Designing a minibinder for the MIP18 family-like domain-containing protein

Target sequence: MQLKLTAKQIKTKLTEVMDPELNISIVDLGLVYEVKITKNKVHVIMTLTTIGCPLFATIEAQVKDKIKELGINEKDVTLELTFDPPWSMEKMSKKGRAMLGI

Starting binder: SREIRREFRRLVEEFFRLVDENPSERRERLRLLREARRAYRRGRSSREVHAALLRVIHSVRDHRLRRELIRVILKISALQNRELAEELRERRQ

A model of the two together, with the target as the first chain:
């Protein structure tokens, strides 16, 4: 009855969640700060590139959908939105930076 | 802070310079550009100016210009996140 998912596997799955304004995955943008797994519960700590973006609810739904595809109930997934530390371009993956030509 | 506001203004002005260097895109996006310039000149919040600039980006068809504008807007986003982080630290006392 136990899923043997790792934070790495969950973060890899989250590469399928796209920032709808930039059309770059939230992982490649560096928005996913940490993924924690405890007692079959998943906690995702993440940020946004803009404050007050109406897209957080959309991104939250997509994150939960993708983690559900890995067999984890939506009720066991929580997202924490933070702006500390502040996001910067240095948090982008090499792939994400290449997509923007930087 | 004063440095954040100064850098914000520099980046917004860089955004407009990049569009001005592409006259066909400037002409095709004129209404959206006027809205963004008005928000900026009236001293609207950085979030309102940022949203107006994003609307311009979404309309730009030249992919090289669009990538340059996205790079500028991401730098603006980083400034906004720094400012919010400072505000949140002050509120946690």
């Amino acid at each position: 009855m136990q899923l043997k998912l790792t934070a790495k596997q969950i973060k890899t799955k989250l590469t399928e969640v796209m920032d709808p304004e930039l059309n770059i995955s939230i992982v490649d943008l560096g928005l996913v700060y940490e993924v924690k797994i405890t007692k079959n519960k998943v906690h995702v700590i993440m940020t946004l590139t803009t404050i007050g973006c109406p897209l957080f609810a959309t991104i939250e739904a997509q994150v939960k959908d993708k983690i559900k595809e890995l067999g984890i109930n939506e009720k066991d997934v929580t997202l924490e939105l933070t702006f500390d530390p502040p996001w910067s371009m240095e948090k982008m993956s090499k792939k994400g930076r290449a997509m923007l030509g930087i | 802070s004063r440095e954040i506001r100064r850098e914000f203004r520099r980046l917004v002005e860089e955004f407009f310079r990049l569009v001005d260097e592409n006259p066909s895109e400037r002409r095709e996006r004129l209404r959206l550009l006027r809205e963004a310039r008005r928000a900026y000149r009236r001293g609207r919040s950085s979030r309102e100016v940022h949203a107006a600039l994003l609307r311009v980006i979404h309309s730009v068809r030249d992919h090289r210009l669009r990538r340059e504008l996205i790079r500028v807007i991401l730098k603006i986003s980083a400034l906004q996140n720094r400012e919010l982080a400072e505000e949140l630290r002050e509120r946690r006392q």

The structures and binding effects described here may be plausible, but all are computed and none is measured.

1. Q: Binder R82, on helix 4, rests against target P86. What does the charge reversal R82->E do?

A: The modelled interaction is essentially unchanged, and the starting binder remains the parent sequence. E82 also lies against target P86. The contact probably uses the carbon stem that both side chains share, so the charge at the tip matters little.

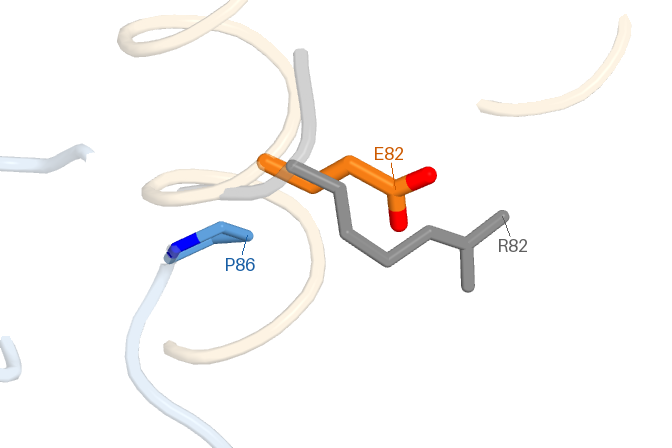
R82->E beside target P86, with the old side chain in gray, the new one in orange and the target in blue. Each close-up shows one of several predicted models, with close polar atoms joined by dashes; the text follows the consensus of the predictions, so the two can differ.

2. Q: Binder L54, on helix 3, touches target E21. On helix 4, I73 has no steady partner, while S77 lies against target T49 and hydrogen-bonds to its backbone. How do L54->I, I73->Y and S77->A fare together?

A: This candidate scores above the parent sequence and replaces it. I54 still meets target E21, and A77 stays against target T49 without the hydrogen bond. Y73 reaches target L22 and T50, and binder L74 gains target L29. The added packing may outweigh the lost bond, although no single substitution can be given the credit.

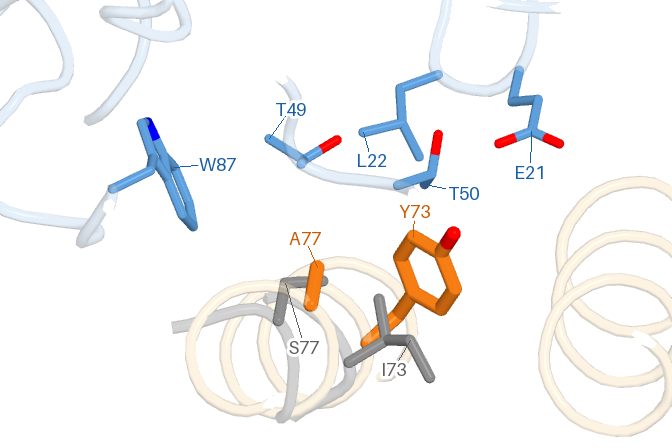
S77->A and I73->Y with target E21, L22, T49, T50 and W87.

3. Q: Binder L74 sits among target L22, L29, T49, W87 and M89, and binder A77 touches target T49. What follows from L74->F with A77->S?

A: The modelled interaction gets much weaker, and the parent sequence stays. The binder cannot be placed reliably, so there are no new contacts to read. Since serine was accommodated at 77 in the starting binder, suspicion falls on the phenylalanine, whose rigid ring may not fit the hydrophobic pocket around leucine.

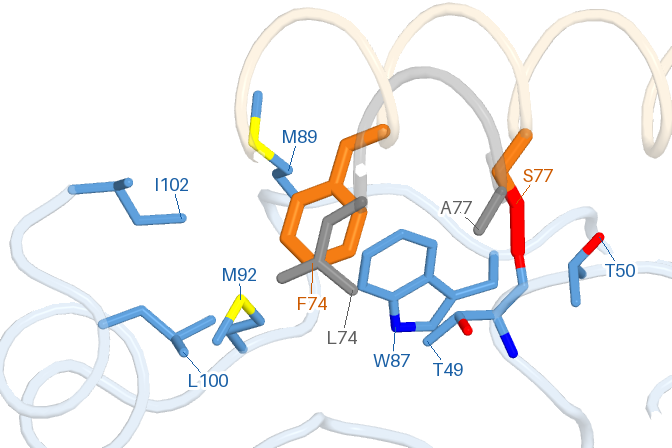
L74->F and A77->S among target T49, T50, W87, M89 and M92.

4. Q: Binder Q80 only grazes target I51. What if Q80->W accompanies L74->F, in the pocket by target W87 and M89?

A: The pair scores far below the parent sequence and is dropped. No dependable bound structure emerges. Phenylalanine at 74 is common to this candidate and the previous one, which supports a poor fit in the pocket, though the bulky tryptophan could do harm of its own.

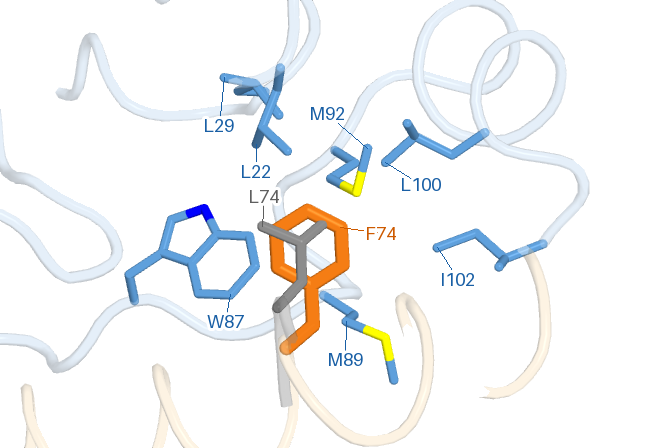
L74->F surrounded by target L22, L29, W87, M89, M92, L100 and I102.

5. Q: Binder I70 contacts target L22 and L100, binder A78 lies against target W87, and binder Q80 brushes target I51. What is the effect of I70->T, A78->L and Q80->E?

A: A much weaker modelled interaction results, so none is kept. The binding geometry becomes uncertain. Threonine may shrink a hydrophobic contact, leucine may crowd the target's tryptophan, and glutamate may bring a charge too near nonpolar surface. These possibilities cannot be separated here.

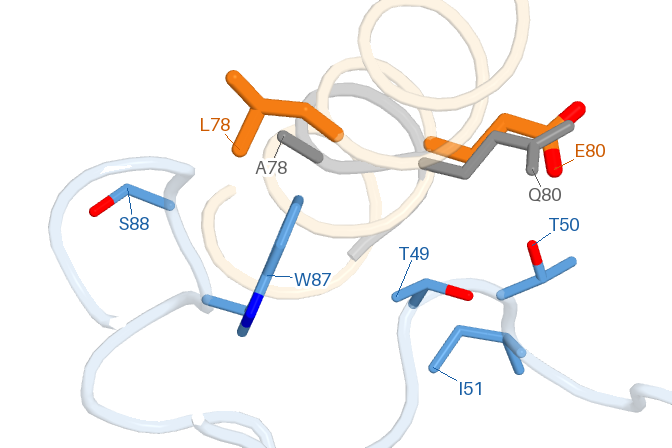
A78->L and Q80->E near target T49, T50, I51, W87 and S88.

6. Q: Binder H50, on helix 3, leans on target T50. Does the larger ring of H50->Y change anything?

A: The candidate scores about level with the parent sequence, which is retained. Y50 still touches target T50, while binder Y73 loses that residue and binder L74 loses target L29. Either ring seems able to cover the threonine, with no net benefit from the extra size.

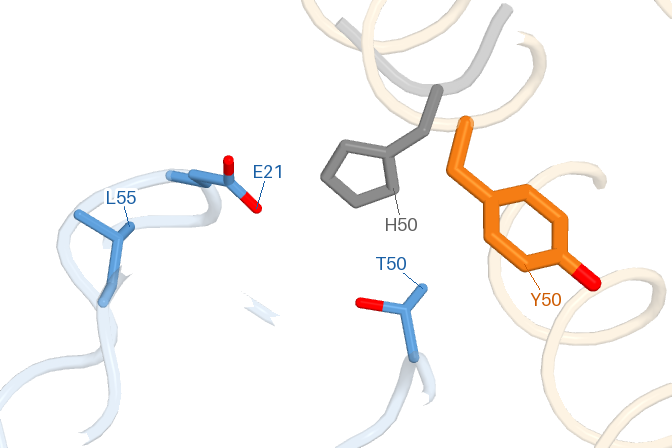
H50->Y with target E21, T50 and L55.

7. Q: Binder I54 touches target E21, binder L74 fills the pocket by target W87, and binder R89 forms a salt bridge with target D84. Where do I54->V, L74->V and R89->H leave the design?

A: It lands far below the parent sequence, and all three are discarded. No trustworthy placement is found. Valine is shorter than leucine and less comfortable in a helix, so it may underfill the pocket. A lost salt bridge or reduced packing at binder position 54 could also contribute.

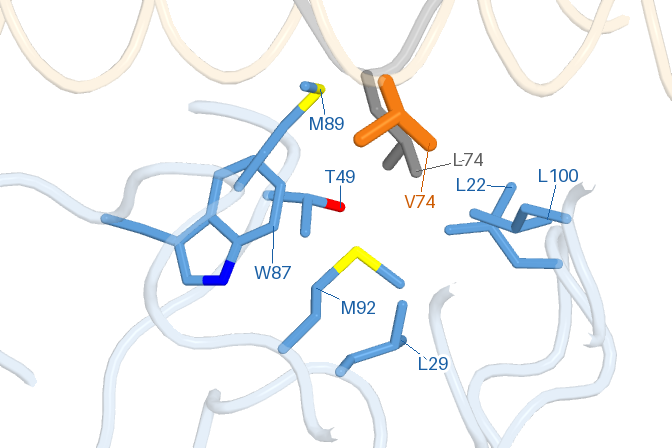
L74->V amid target L22, L29, T49, W87, M89, M92 and L100.

8. Q: Binder A77 rests on target T49. Binder N81 hydrogen-bonds to target T47 and the backbone of L48, and touches target F83, P86 and W87. What happens with A77->S and N81->R?

A: The modelled interaction weakens sharply, leaving the parent sequence in place. The complex is too uncertain for its contacts to be read. Arginine is the likelier cause, since the starting binder tolerated S77 and a long, charged side chain would be hard to house in the niche that asparagine occupies.

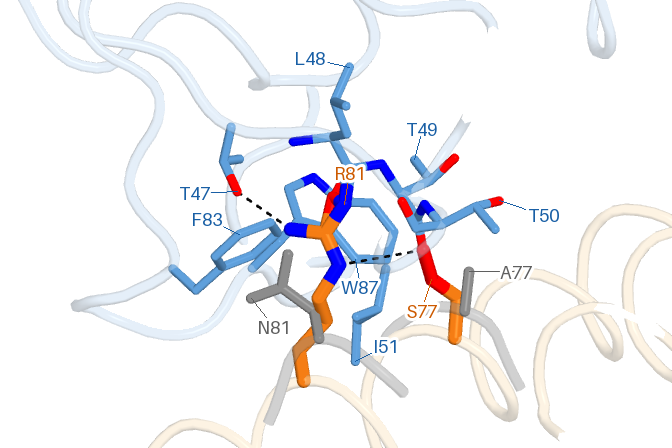
N81->R and A77->S with target T47, L48, T49, F83 and W87.

9. Q: The ring of binder Y73 lies against target L22 and T50. How does Y73->E compare?

A: It scores below the parent sequence, so tyrosine stays. E73 makes only glancing contact with those residues, and binder L74 loses target L22, L29 and T49. The ring may help seat its neighbour, and a negative charge is probably unwelcome near target E21.

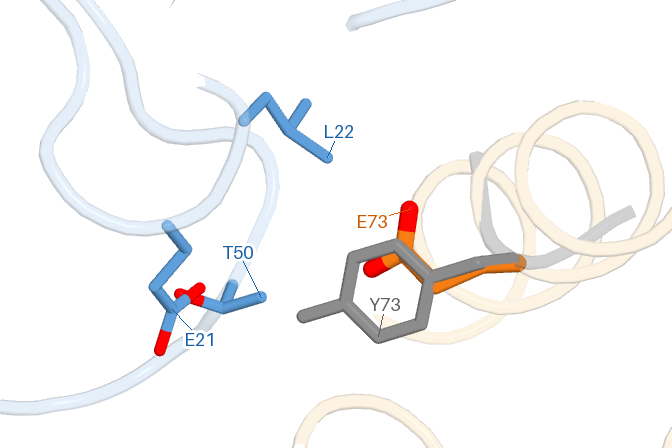
Y73->E beside target E21, L22 and T50.

10. Q: Binder K75 lies against M89, in a helix of the target. What does K75->L bring?

A: The modelled interaction gets stronger, and this candidate becomes the parent sequence. L75 touches the same methionine. With the partner unchanged, the likely explanation is chemical: leucine offers nonpolar surface to a nonpolar side chain without carrying a charge to the edge of the interface.

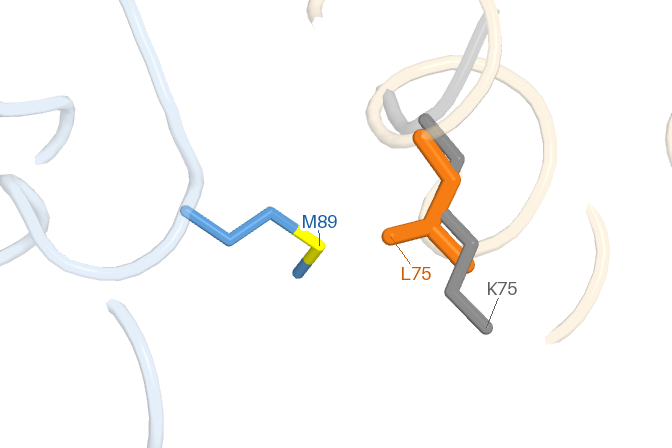
K75->L next to target M89.

11. Q: Binder N81 now hydrogen-bonds to the backbone of target L48 and T49 and touches target F83 and P86. Binder R82 also meets that proline. What comes of N81->Y with R82->V?

A: This candidate falls far below the parent sequence and is set aside. Y81 nevertheless hydrogen-bonds to target T47 and the L48 backbone, and contacts target T49, I51, F83, P86 and W87. Binder Q80 gains packing and a backbone hydrogen bond at target I51. However, V82 has no steady partner, and binder A77 and A85 lose target T49 and P86, respectively. The large ring may lever the helix away, or valine may destabilize it. New contacts alone do not ensure stronger predicted binding.

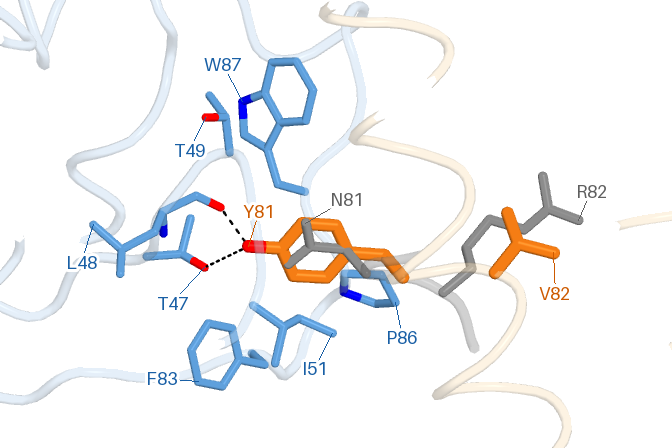
N81->Y and R82->V with target T47, L48, T49, I51, F83, P86 and W87.

12. Q: Binder L88, near the end of helix 4, has no consistent contact with the target. What does L88->R do?

A: The modelled interaction holds roughly steady, and the substitution is not adopted. R88 skims target I51 and F83, while binder L84 loses target F83 and binder A85 loses target P86. The position is probably exposed enough for the charge to remain in water.

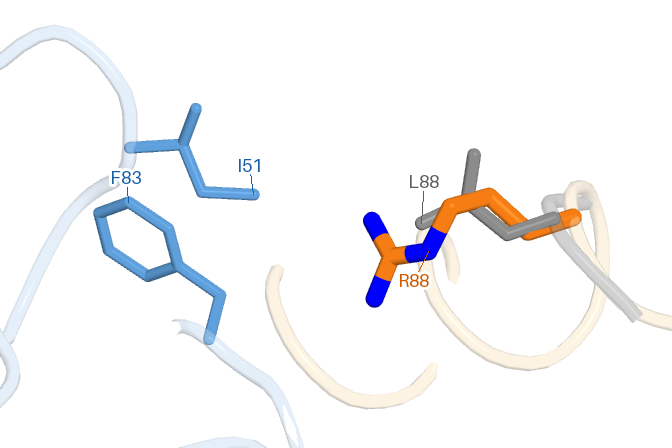
L88->R near target I51 and F83, with the old binder laid onto the new pose.

13. Q: In the current parent sequence, binder Y73 only lightly contacts target E21 and T50. What is the result of Y73->V?

A: The modelled interaction gets weaker, and tyrosine is kept. V73 has no steady partner and binder L75 loses target M89, although binder H50 gains a hydrogen bond to target E21 and binder L74 reaches target M92. Valine may be too short to cover this edge of the site, and its branching suits a helix poorly.

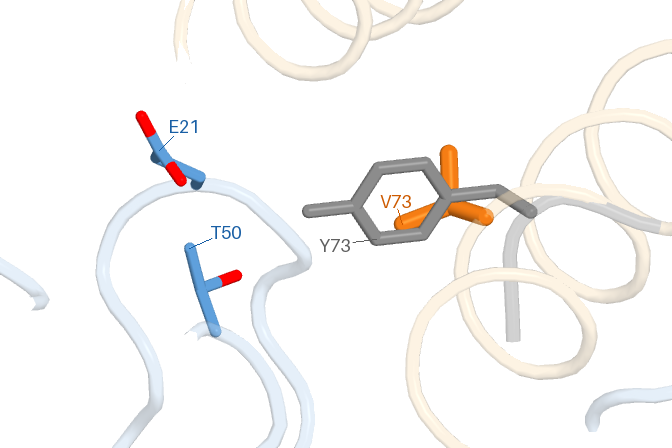
Y73->V with target E21 and T50.

14. Q: Binder L74 contacts target L22, L29, T49 and W87. How does L74->M, an exchange between hydrophobic residues of similar size, turn out?

A: It scores far below the parent sequence and is rejected, with no reliable bound arrangement. Here the change at 74 stands alone, so the position itself is sensitive. Together with the phenylalanine and valine candidates, this suggests that the pocket needs the particular branched shape of leucine as well as its hydrophobicity.

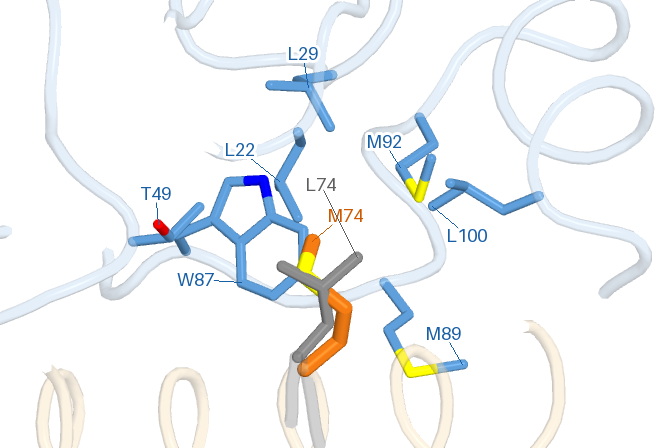
L74->M among target L22, L29, T49, W87, M89, M92 and L100.

15. Q: Binder R67, early in helix 4, leans on target L100. What happens when R67->A trims it back?

A: The candidate scores above the parent sequence and takes its place. A67 touches target G101, while binder I70 loses target L22 and binder L74 loses target L22 and T49. These contacts do not explain the gain. Alanine may steady the helix or spare the target's nonpolar tail a bulky, charged neighbour.

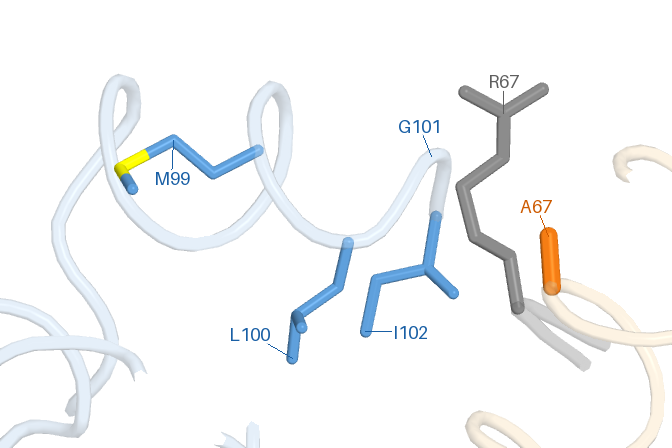
R67->A beside target M99, L100, G101 and I102.

16. Q: Binder L65, on helix 4, makes no lasting contact with the target. Does L65->V matter?

A: There is little change in the modelled interaction, and the parent sequence stands. V65 is likewise away from the interface, which probably explains the tolerance. Elsewhere, binder R82 regains target P86 without evident benefit.

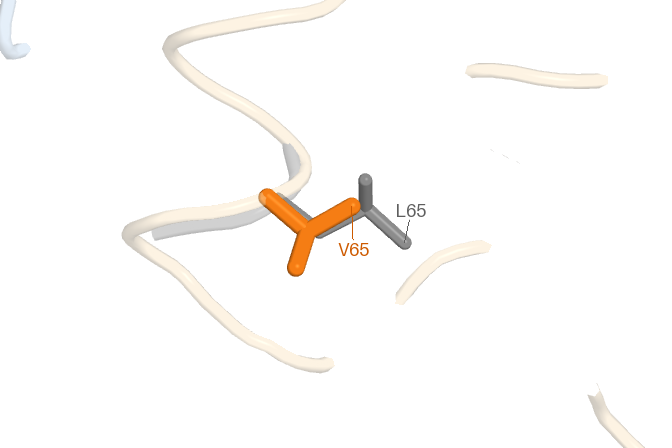
L65->V, with no target residue close enough to be drawn.

17. Q: Binder Y73 now hydrogen-bonds to target E21. How does Y73->H fare?

A: The two sequences score about the same, so tyrosine remains. H73 has no steady target contact and binder R47 loses target P54, but binder H50 picks up a hydrogen bond to target E21. That bond also appeared with valine, so it is unlikely to be the whole explanation. A flat ring may supply something that valine and glutamate lack, although the contacts do not show what.

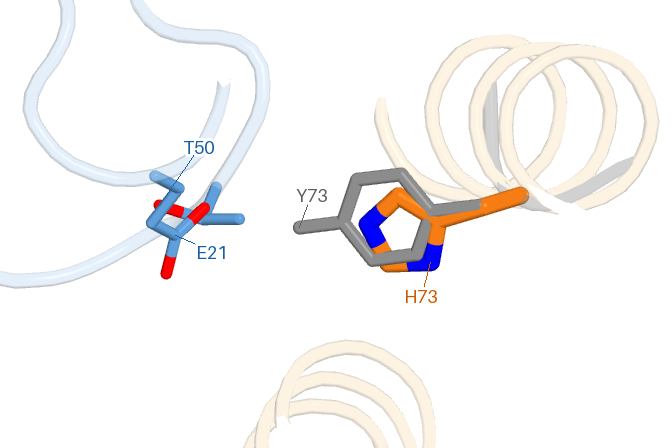
Y73->H near target E21 and T50.

18. Q: Binder N81 hydrogen-bonds to the backbone of target T49 and touches target P86, while binder L88 now rests on target F83. What do N81->H and L88->R do together?

A: The modelled interaction gets stronger, and both are carried forward. H81 hydrogen-bonds to the backbone of target L48, T49 and W87 and nestles against target I51, F83, P86 and W87. R88 only grazes target F83. Binder I70 and Y73 regain target L22 and binder L74 regains target T49, while binder A67 and R71 lose target G101 and M89, respectively. Because L88->R alone made little difference in an earlier parent sequence, histidine is the probable source of the gain. Its compact ring seems to combine polar bonding with close packing.

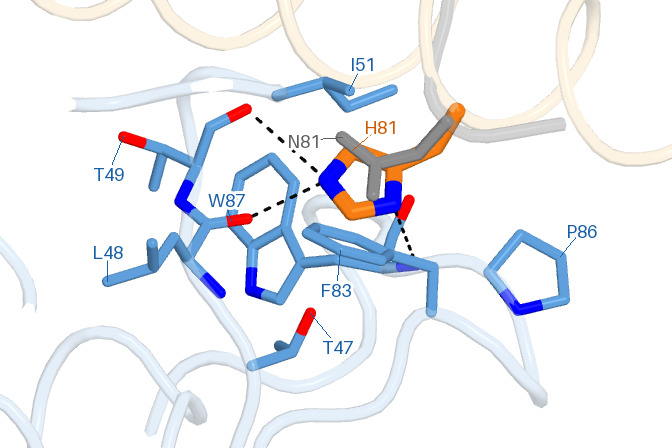
N81->H with target T47, L48, T49, I51, F83, P86 and W87.

Candidate 18 is the best design overall, and its modelled interaction is far stronger than that of the starting binder. It carries L54->I, R67->A, I73->Y, K75->L, S77->A, N81->H and L88->R, and its interface is predicted with confidence.

Final binder: SREIRREFRRLVEEFFRLVDENPSERRERLRLLREARRAYRRGRSSREVHAALIRVIHSVRDHRLRAELIRVYLLIAALQHRELAEERRERRQ

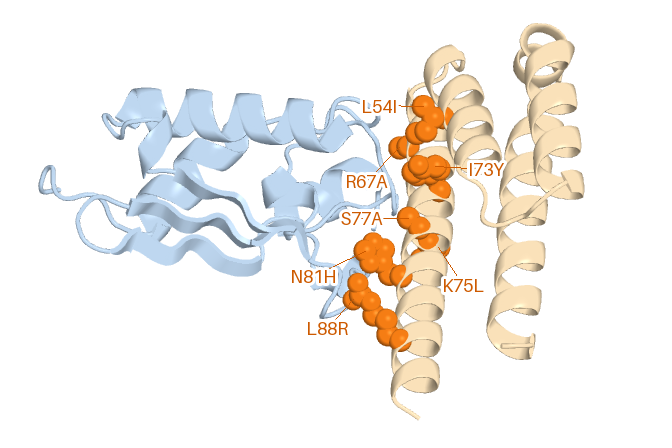
The whole final complex, with the target in pale blue, the binder in pale orange and the side chains that differ from the start as orange spheres.

The predictions favor a binder that lays helix 4 across the target's loops and neighbouring hydrophobic residues, centred on binder positions 74 and 81. At 74 they favor leucine, seated among target L29, T49, W87, M89 and M92. At 81 they favor a compact polar side chain, apparently histidine over asparagine, that can bond to the target backbone while fitting against target F83, P86 and W87.

Around these, the favored binder has a ring at 73 near target L22 and T50, leucine at 75 against target M89, and alanine at 67 by the target's tail. Binder I70, A77, A78, L84 and A85 add nonpolar packing, though none was tested alone. From helix 3, binder R47, H50, I54 and H58 reach target E21, T50, G52 and P54. Binder positions 50, 65, 82 and 88 each tolerate the single substitution tried there.

The predictions argue against replacing binder L74, even with another hydrophobic residue, and against glutamate or valine at 73. With less certainty, because those substitutions came with others, they also disfavor long or bulky side chains at binder positions 78 and 81.